The target is a carrier domain-containing protein from Actinomycetes: MNTTKDRLRRVLVDSLRLPRRPESIPDSGLREELGIDSVMGLEFLIWVENEFGIQIQDEDLNVELVDSLDKLAEYVDSRTAAAAG

The starting binder was an antibody Fv: VH: QVQLVQSGAEVKKPGASVKVSCKGSGYTGDDYTIHWVRQAPGQRLEWIGEIFAHNGFAKYNQKFKGRVTLTVDISASTAYMELSSLRSEDTAVYYCAREYFDGDELKVIWGQGTLVTVSS VL: DVVMTQSPLSLPVTPGEPASISCRSSQSVVGAAGFTWLNWYLQKPGQSPQLLIYGVSNRASGVPDRFSGSGSGTDFTLKISRVEAEDVGVYYCMQSTRPPTTFGQGTKVEIK

Here is the predicted structure of the unmutated complex.
Amino acid sequence: MNTTKDRLRRVLVDSLRLPRRPESIPDSGLREELGIDSVMGLEFLIWVENEFGIQIQDEDLNVELVDSLDKLAEYVDSRTAAAAG
Amino acid sequence: QVQLVQSGAEVKKPGASVKVSCKGSGYTGDDYTIHWVRQAPGQRLEWIGEIFAHNGFAKYNQKFKGRVTLTVDISASTAYMELSSLRSEDTAVYYCAREYFDGDELKVIWGQGTLVTVSS
Amino acid sequence: DVVMTQSPLSLPVTPGEPASISCRSSQSVVGAAGFTWLNWYLQKPGQSPQLLIYGVSNRASGVPDRFSGSGSGTDFTLKISRVEAEDVGVYYCMQSTRPPTTFGQGTKVEIK
């Protein structure tokens, strides 16, 4: 099963070269847990755009979007549904 | 066990293209990365790029980005590297390597290499 | 690009004796979560490279415990506690923390 969060975990591991399986990535607190700075966060979000074929708007960029897979998945799902519509 | 078998040696003229295949066995799914690395005679190993099987996205060494295309056919367990606008300095052995986690252990399995000779 | 510099480039050894190979990077290769993607590969004569050590110090499956890796930041070492005839070949360090992935020049280990 490849939920949006499952795909986001894989993208995070791949984009940042994390030394762990996607399943081990927690749902929140990612910046502190993984030592993600703002440059790394931006790189991750670029990979998310490519993975899902969406464009993340500048006004939607915030630390919560990088720090919580729940919120990011919700955002991605809303943008993917709008693009299909 | 995981094995990677690459296509046979190629002789090409400058300006041509080459497409090297890398067929895997002993694994299923798409949770892996295929790297491409080359070794020119007497030179160190040189990374060309990598492709992520699950989404088909690739990262390229900027040195090659305009000339190399990486693809993967998950159903055939086969990765491809196509290098265009060949020059004599592209003469090398080209390797594919599969990077994946088996549990918590990282594994990297290499193909046998493909000699590409570019001569005028 | 991160330049990886190995020393020595040629290392003749007597079987049963230790060997040590140095690898230095031109800049820090510490990445996300503090992990350092510094690997060691052995390319035996006529063969493809094979993974020995990943992440500085983790032995790959099937690699004998006479191989060990250590180091931090920019300065890394591969040690072979007791060299055996099957250990001959060219050893490469590699960093993949900072794109593009780069390799050292290689260290040729041979029996003298």

Residues are numbered sequentially along each chain, not by an antibody scheme. All structures and effects here came from comparing computed predictions, and none was measured.

The site on the target comprised an arginine-rich loop, R17 to R21, and nearby helical residues including R10, D14, L34, W47, N50 and E51. In the starting model, the heavy chain met R10 with CDR-H1, lay across the helical surface around D14 and W47 with CDR-H2, and reached the loop with CDR-H3. The light chain touched target R17, P19 and L34.

## Heavy-chain L106W

Heavy-chain L106, in CDR-H3, had no consistent contact with the target. Given L106W, the binder was predicted to bind far worse than the starting design. The mutant could not be placed reliably on the target, so no contacts explain the result, though the bulky indole may have crowded CDR-H3.

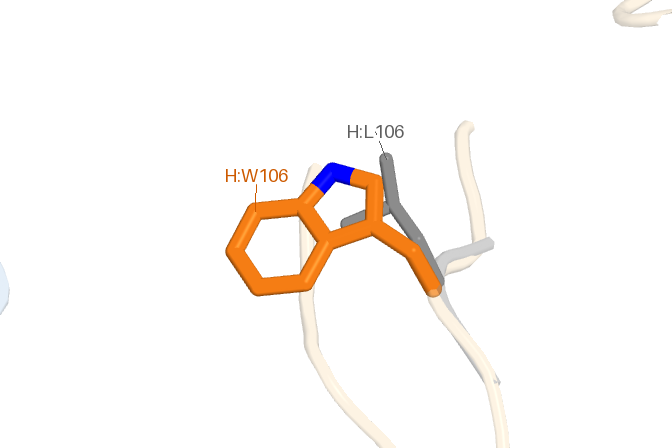
Heavy-chain L106W is overlaid on the earlier pose, with the old side chain gray and the new one orange; target residues, blue in other close-ups, are too distant to appear. The close-ups each come from a single predicted structure, whose polar contacts are dashed; the text follows the consensus of the predictions, so the two can differ.

## Light-chain A32G

Light-chain A32, in CDR-L1, grazed target L16, L18, L34 and M40. Once A32G was made, the predicted interaction was weakened. No dependable model of the complex emerged. Glycine removes a methyl group and loosens the backbone, either of which could have hurt the fit against this hydrophobic patch.

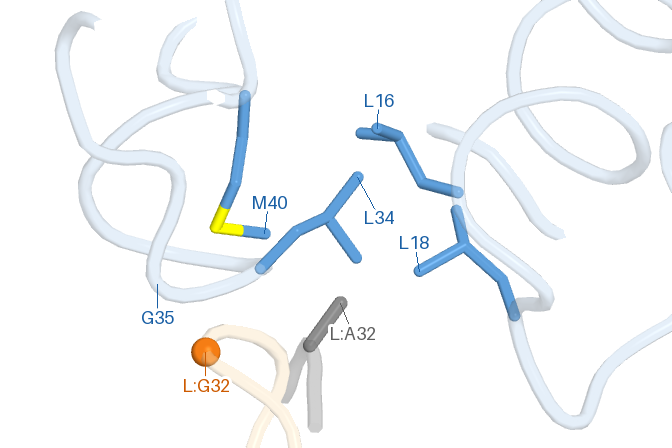
Light-chain A32G is overlaid on the earlier pose beside target L16, L18, L34, G35 and M40.

## Heavy-chain H54L

Heavy-chain H54, in CDR-H2, rested against target R10 and hydrogen-bonded to D14. H54L was evaluated, and the result was predicted to be a far looser binder than the starting design. Its position on the target was uncertain. Leucine offers bulk but no side-chain hydrogen bond, so it probably left target D14 without a partner.

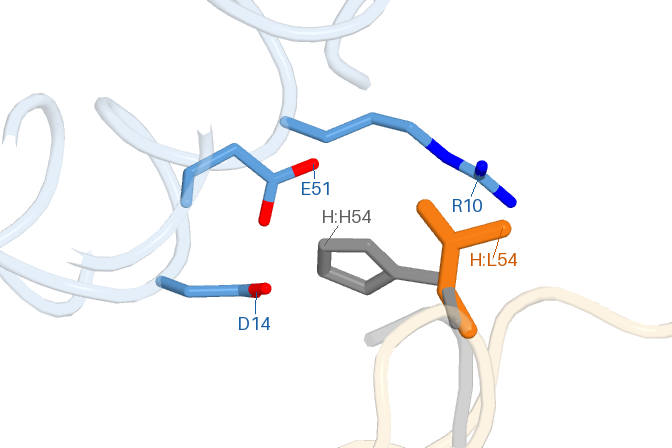
Heavy-chain H54L is overlaid on the earlier pose beside target R10, D14 and E51.

## Heavy-chain F101E

Heavy-chain F101, in CDR-H3, lay against target P19. The F101E mutant's predicted affinity decreased, and the starting design remained the current lead. The model gave no trustworthy binding arrangement. Aromatic rings stack well on proline, and a carboxylate apparently could not make up for that, even with target arginines nearby.

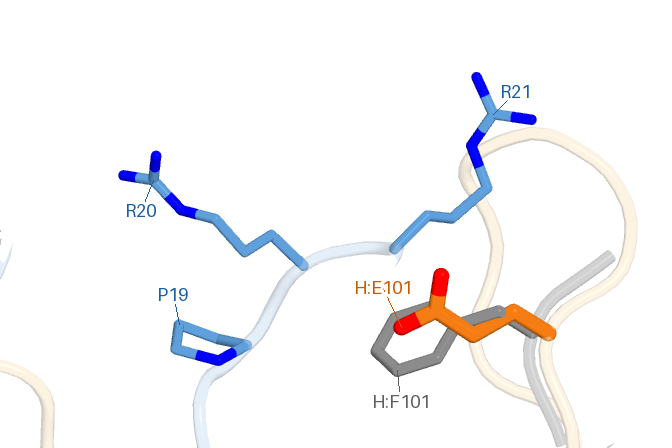
Heavy-chain F101E is overlaid on the earlier pose beside target P19, R20 and R21.

## Light-chain A33E

Light-chain A33, in CDR-L1, touched target L34, and their backbones shared a hydrogen bond. In the A33E mutant, predicted binding was far stronger than in the starting design, and it became the current lead.

The glutamate kept both contacts with target L34, leaned on P19 and formed a salt bridge with R20. The gain probably came from reaching a positive charge beyond alanine's range while leaving the backbone anchor intact.

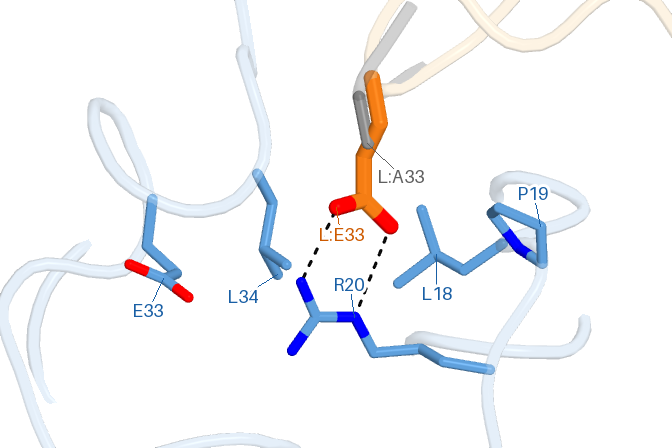
Light-chain A33E is shown with target L18, P19, R20, E33 and L34.

## Heavy-chain D31K

Heavy-chain D31, in CDR-H1, made only glancing contact with target R10. Taken on its own, D31K appeared to disfavor modelled binding strongly relative to the current lead.

The binder shifted, and the lysine settled against target L18 and P19. Heavy-chain D30 and H54 lost their respective salt bridge and packing with target R10, and heavy-chain N55 lost its hydrogen bond to target E51. Repulsion between the lysine and the target's arginines is a plausible cause.

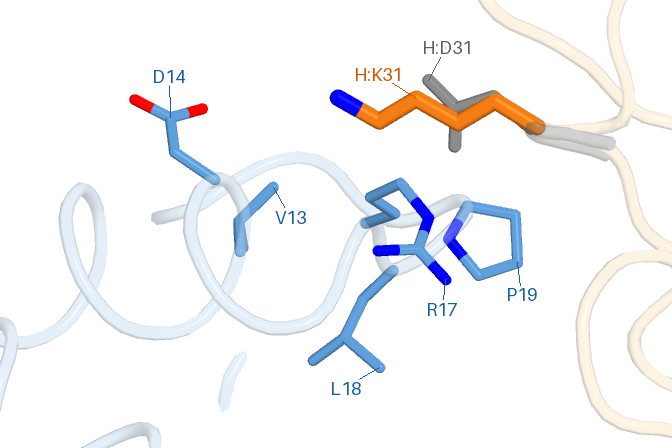
Heavy-chain D31K is shown with target V13, D14, R17, L18 and P19, with the old binder overlaid on the new pose.

## Heavy-chain G29D

Heavy-chain G29, in CDR-H1, had no regular partner on the target. Given G29D, the binder was expected to bind about as well as the current lead, and the change was not kept.

The aspartate found no partner either. Heavy-chain D31 gained a salt bridge to target R10, and the backbone of heavy-chain G103 gained a hydrogen bond to target R21, but these brought no evident net benefit.

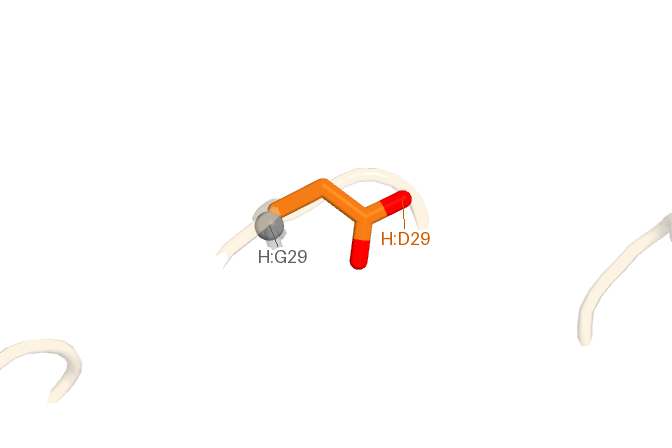
Heavy-chain G29D is shown with no target residue near enough to draw.

## Heavy-chain I34T

Heavy-chain I34, also in CDR-H1, made no lasting contact with the target. Once I34T was made, the predicted interaction was preserved at about the level of the current lead, which stayed in place.

The threonine likewise stayed out of the interface, although heavy-chain D31 again picked up a salt bridge to target R10. A smaller, more polar side chain seemed to be tolerated here.

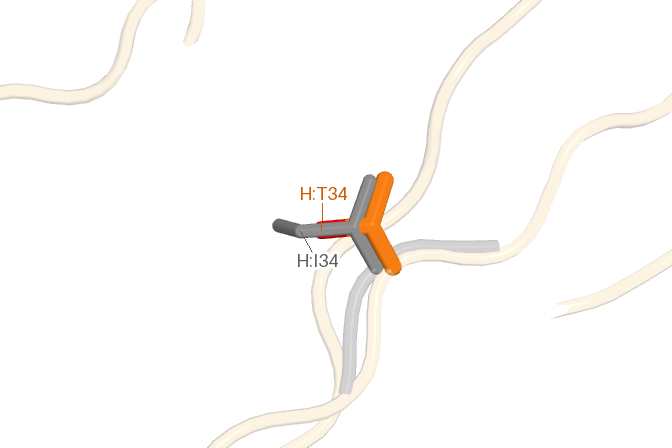
Heavy-chain I34T is shown with no target residue in drawing range.

## Heavy-chain H54E

In the current lead, heavy-chain H54 still lay against target R10 and hydrogen-bonded to D14. H54E was evaluated, and the result was a far looser binder in the prediction.

No reliable placement was found. Glutamate might have suited target R10, but it would also have faced the like charge of D14. Together with H54L, this suggested that the position depended on donating a hydrogen bond, which neither replacement side chain normally does.

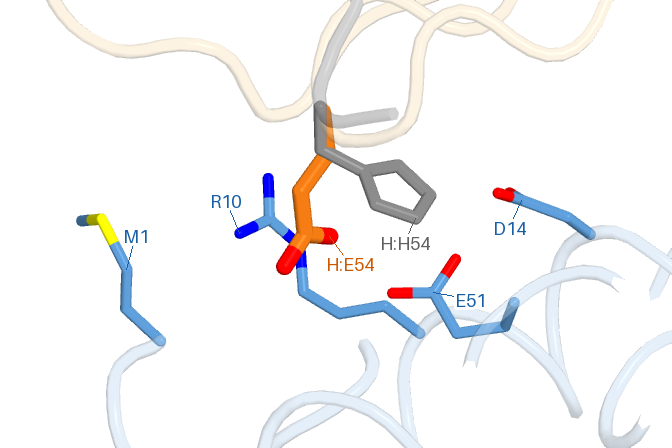
Heavy-chain H54E is overlaid on the earlier pose beside target M1, R10, D14 and E51.

## Heavy-chain L106W on a new background

Heavy-chain L106 still lacked a stable target contact in the lead carrying light-chain A33E. The L106W mutant's computed affinity decreased sharply.

This time the tryptophan was seen against target P19, while the binder shifted and heavy-chain F101 lost its own contact with that proline. The large ring seemed to displace an existing contact in making a new one.

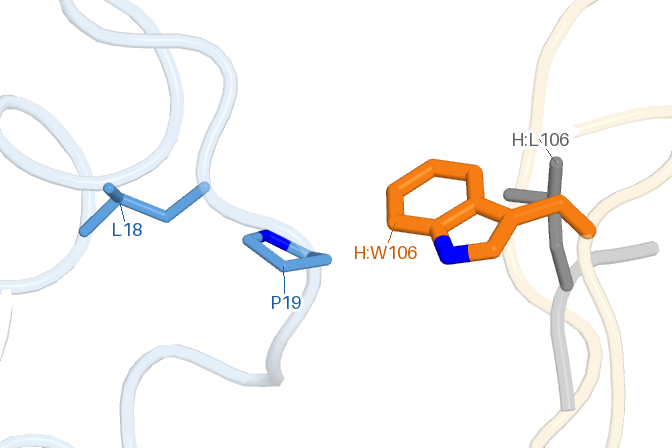
Heavy-chain L106W is shown with target L18 and P19.

## Heavy-chain F52N

Heavy-chain F52, in CDR-H2, sat against target D14 and W47. In the F52N mutant, modelled binding was far weaker than in the current lead. The complex was too uncertain to read contacts from. Asparagine is small and polar, and probably could not replace the broad surface that the ring offered target W47.

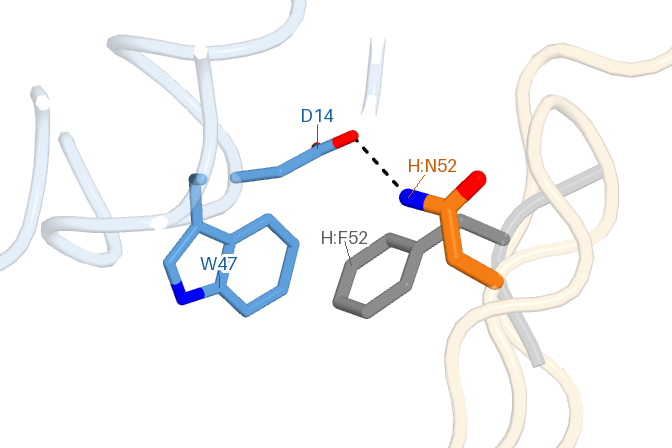
Heavy-chain F52N is shown with target D14 and W47.

## Heavy-chain D30Q

Heavy-chain D30, in CDR-H1, held target R10 through a salt bridge and a backbone hydrogen bond. Taken on its own, D30Q appeared to disfavor predicted binding heavily.

The glutamine made no persistent contact, and heavy-chain F101 came away from target P19. A neutral amide cannot form a salt bridge, so the loss of charge likely freed this edge of the interface.

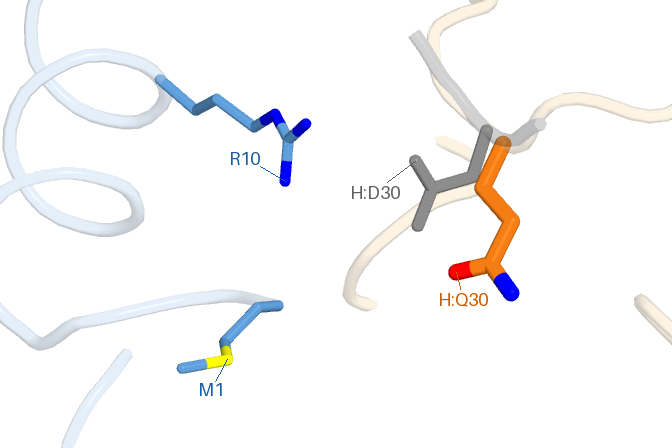
Heavy-chain D30Q is shown with target M1 and R10.

## Heavy-chain K107N

Heavy-chain K107, in CDR-H3, had no sustained contact with the target. Given K107N, the binder was predicted to bind better, and this mutant, which also carried light-chain A33E, became the current lead.

The asparagine did not engage the target itself. However, target R21 gained a salt bridge from heavy-chain D31 and a hydrogen bond from the backbone of heavy-chain F101, while light-chain W37 stopped resting on target R17. The benefit was presumably indirect: removing a positive charge may have eased the approach to the arginine-rich loop, or let CDR-H3 settle differently.

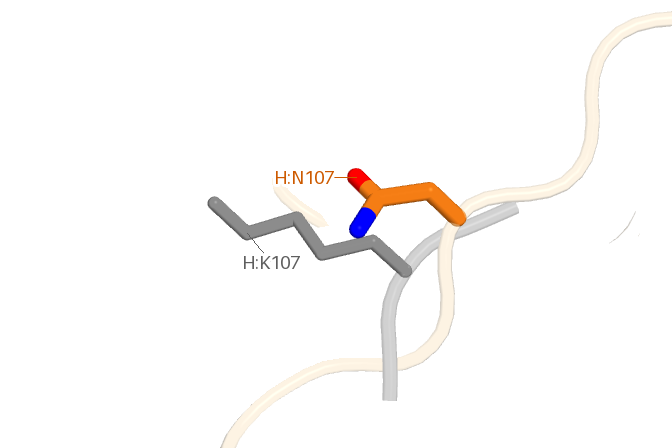
Heavy-chain K107N is shown with no target residue close enough to appear.

## Light-chain F35L

Light-chain F35, in CDR-L1, was one of the aromatic residues around target P19. Once F35L was made, the predicted interaction was severely undermined relative to the new lead. The model could not settle on a binding position. Since leucine is also hydrophobic, the size or flat face of the ring was probably what mattered.

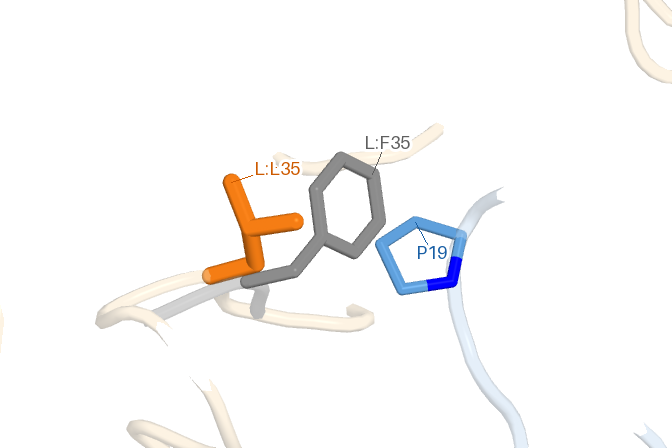
Light-chain F35L is overlaid on the earlier pose beside target P19.

## Heavy-chain F52N on a new background

With heavy-chain K107N in place, heavy-chain F52 still touched target D14 and W47. F52N was evaluated again, and the result was predicted to be a far looser binder than the current lead. As before, no credible complex emerged, which suggested that the added contacts with target R21 could not compensate for the missing ring.

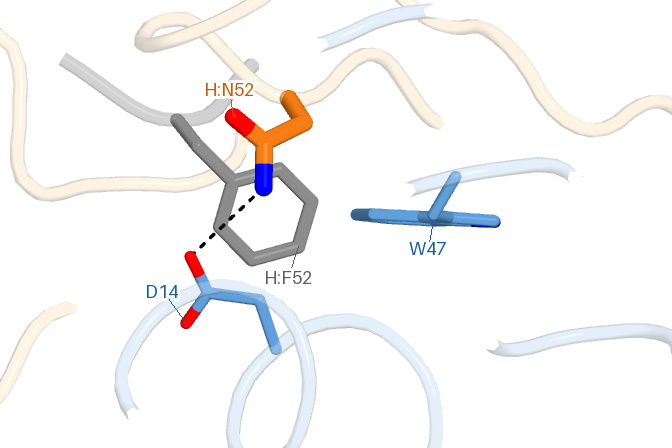
Heavy-chain F52N is shown beside target D14 and W47.

## Heavy-chain F57K

Heavy-chain F57, in CDR-H2, lay over target W47 and N50. The F57K mutant's predicted affinity decreased greatly. The binder adopted a different orientation, in which the lysine had no firm contact with the target. A flexible, charged side chain was probably a poor substitute for a ring covering target W47.

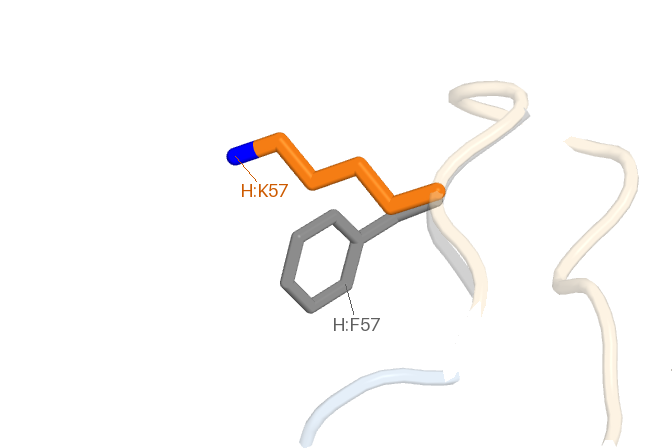
Heavy-chain F57K is shown with the old binder overlaid on the new pose and no target residue near enough to draw.

## Heavy-chain F52K

This change put lysine in place of heavy-chain F52, the ring against target D14 and W47. In the F52K mutant, computed binding was far weaker than in the current lead.

The lysine lay along target D14 and formed a salt bridge with it, but did not keep the W47 contact. Light-chain E33 also lost its contact with target P19. As with F52N, the likeliest cost was uncovering target W47, and a new salt bridge did not repay it.

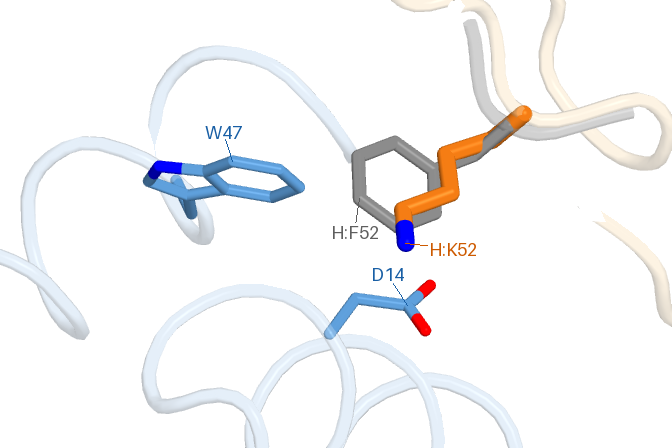
Heavy-chain F52K is shown with target D14 and W47.

## Heavy-chain N55S

Heavy-chain N55, in CDR-H2, hydrogen-bonded to target E51. Taken on its own, N55S appeared to disfavor binding strongly in the prediction. The serine only brushed target E51. It can donate a hydrogen bond too, but was probably too short to make this one.

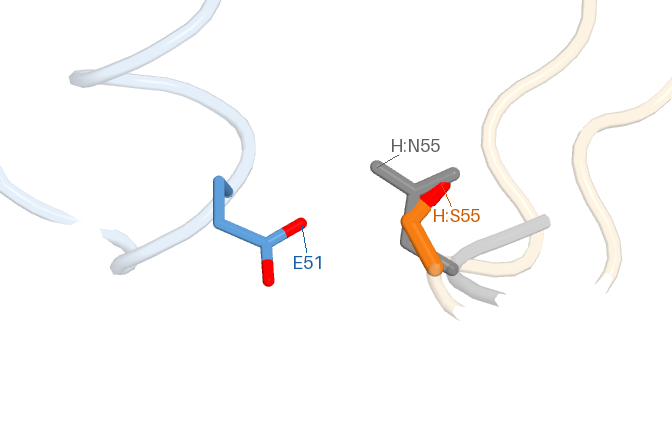
Heavy-chain N55S is shown with target E51.

## Final design

The best design overall carried light-chain A33E and heavy-chain K107N. It was predicted to bind far better than the starting design, and its interface was modelled with confidence.

Its sequence was: VH: QVQLVQSGAEVKKPGASVKVSCKGSGYTGDDYTIHWVRQAPGQRLEWIGEIFAHNGFAKYNQKFKGRVTLTVDISASTAYMELSSLRSEDTAVYYCAREYFDGDELNVIWGQGTLVTVSS VL: DVVMTQSPLSLPVTPGEPASISCRSSQSVVGAEGFTWLNWYLQKPGQSPQLLIYGVSNRASGVPDRFSGSGSGTDFTLKISRVEAEDVGVYYCMQSTRPPTTFGQGTKVEIK

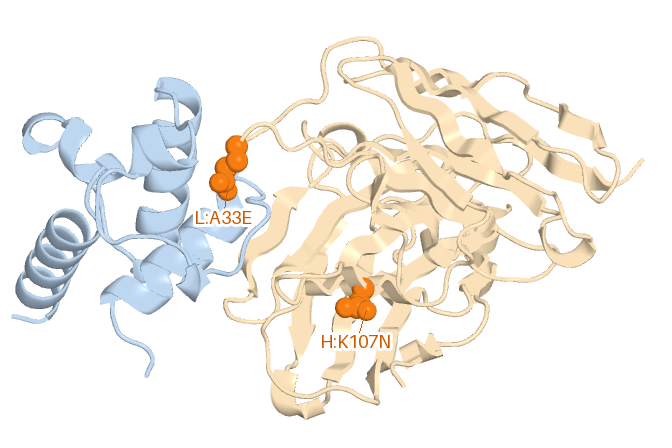
The final complex is shown with the target pale blue, the binder pale orange, and the side chains of light-chain A33E and heavy-chain K107N as orange spheres.

## What this target wants from a binder

The predictions favored acidic side chains facing the target's arginines. In the final model, light-chain E33 paired with target R20, heavy-chain D30 with target R10, and heavy-chain D31 with target R10 and R21. Heavy-chain E50, which was never varied, paired with target R17. Asparagine was preferred to lysine at heavy-chain 107 even without direct contact. Placement mattered, however: an acid brought no gain at heavy-chain 29 and was disfavored at heavy-chain 54 and 101.

They also favored aromatic rings at two spots, with heavy-chain F52 and F57 on target W47, and heavy-chain F101 and light-chain F35 on target P19 alongside the untested light-chain W37. The target's acids were best served by hydrogen-bond donors with enough reach, namely heavy-chain H54 for target D14 and heavy-chain N55 for target E51. Beside the hydrophobic patch, alanine was preferred to glycine at light-chain 32.

The predictions argued against trading those phenylalanines for polar, charged or aliphatic side chains, neutralizing heavy-chain D30, reversing the charge of heavy-chain D31, and putting a bulky ring at heavy-chain 106. The largest predicted gain came from extending a small side chain to reach a target arginine while keeping the contacts it already had.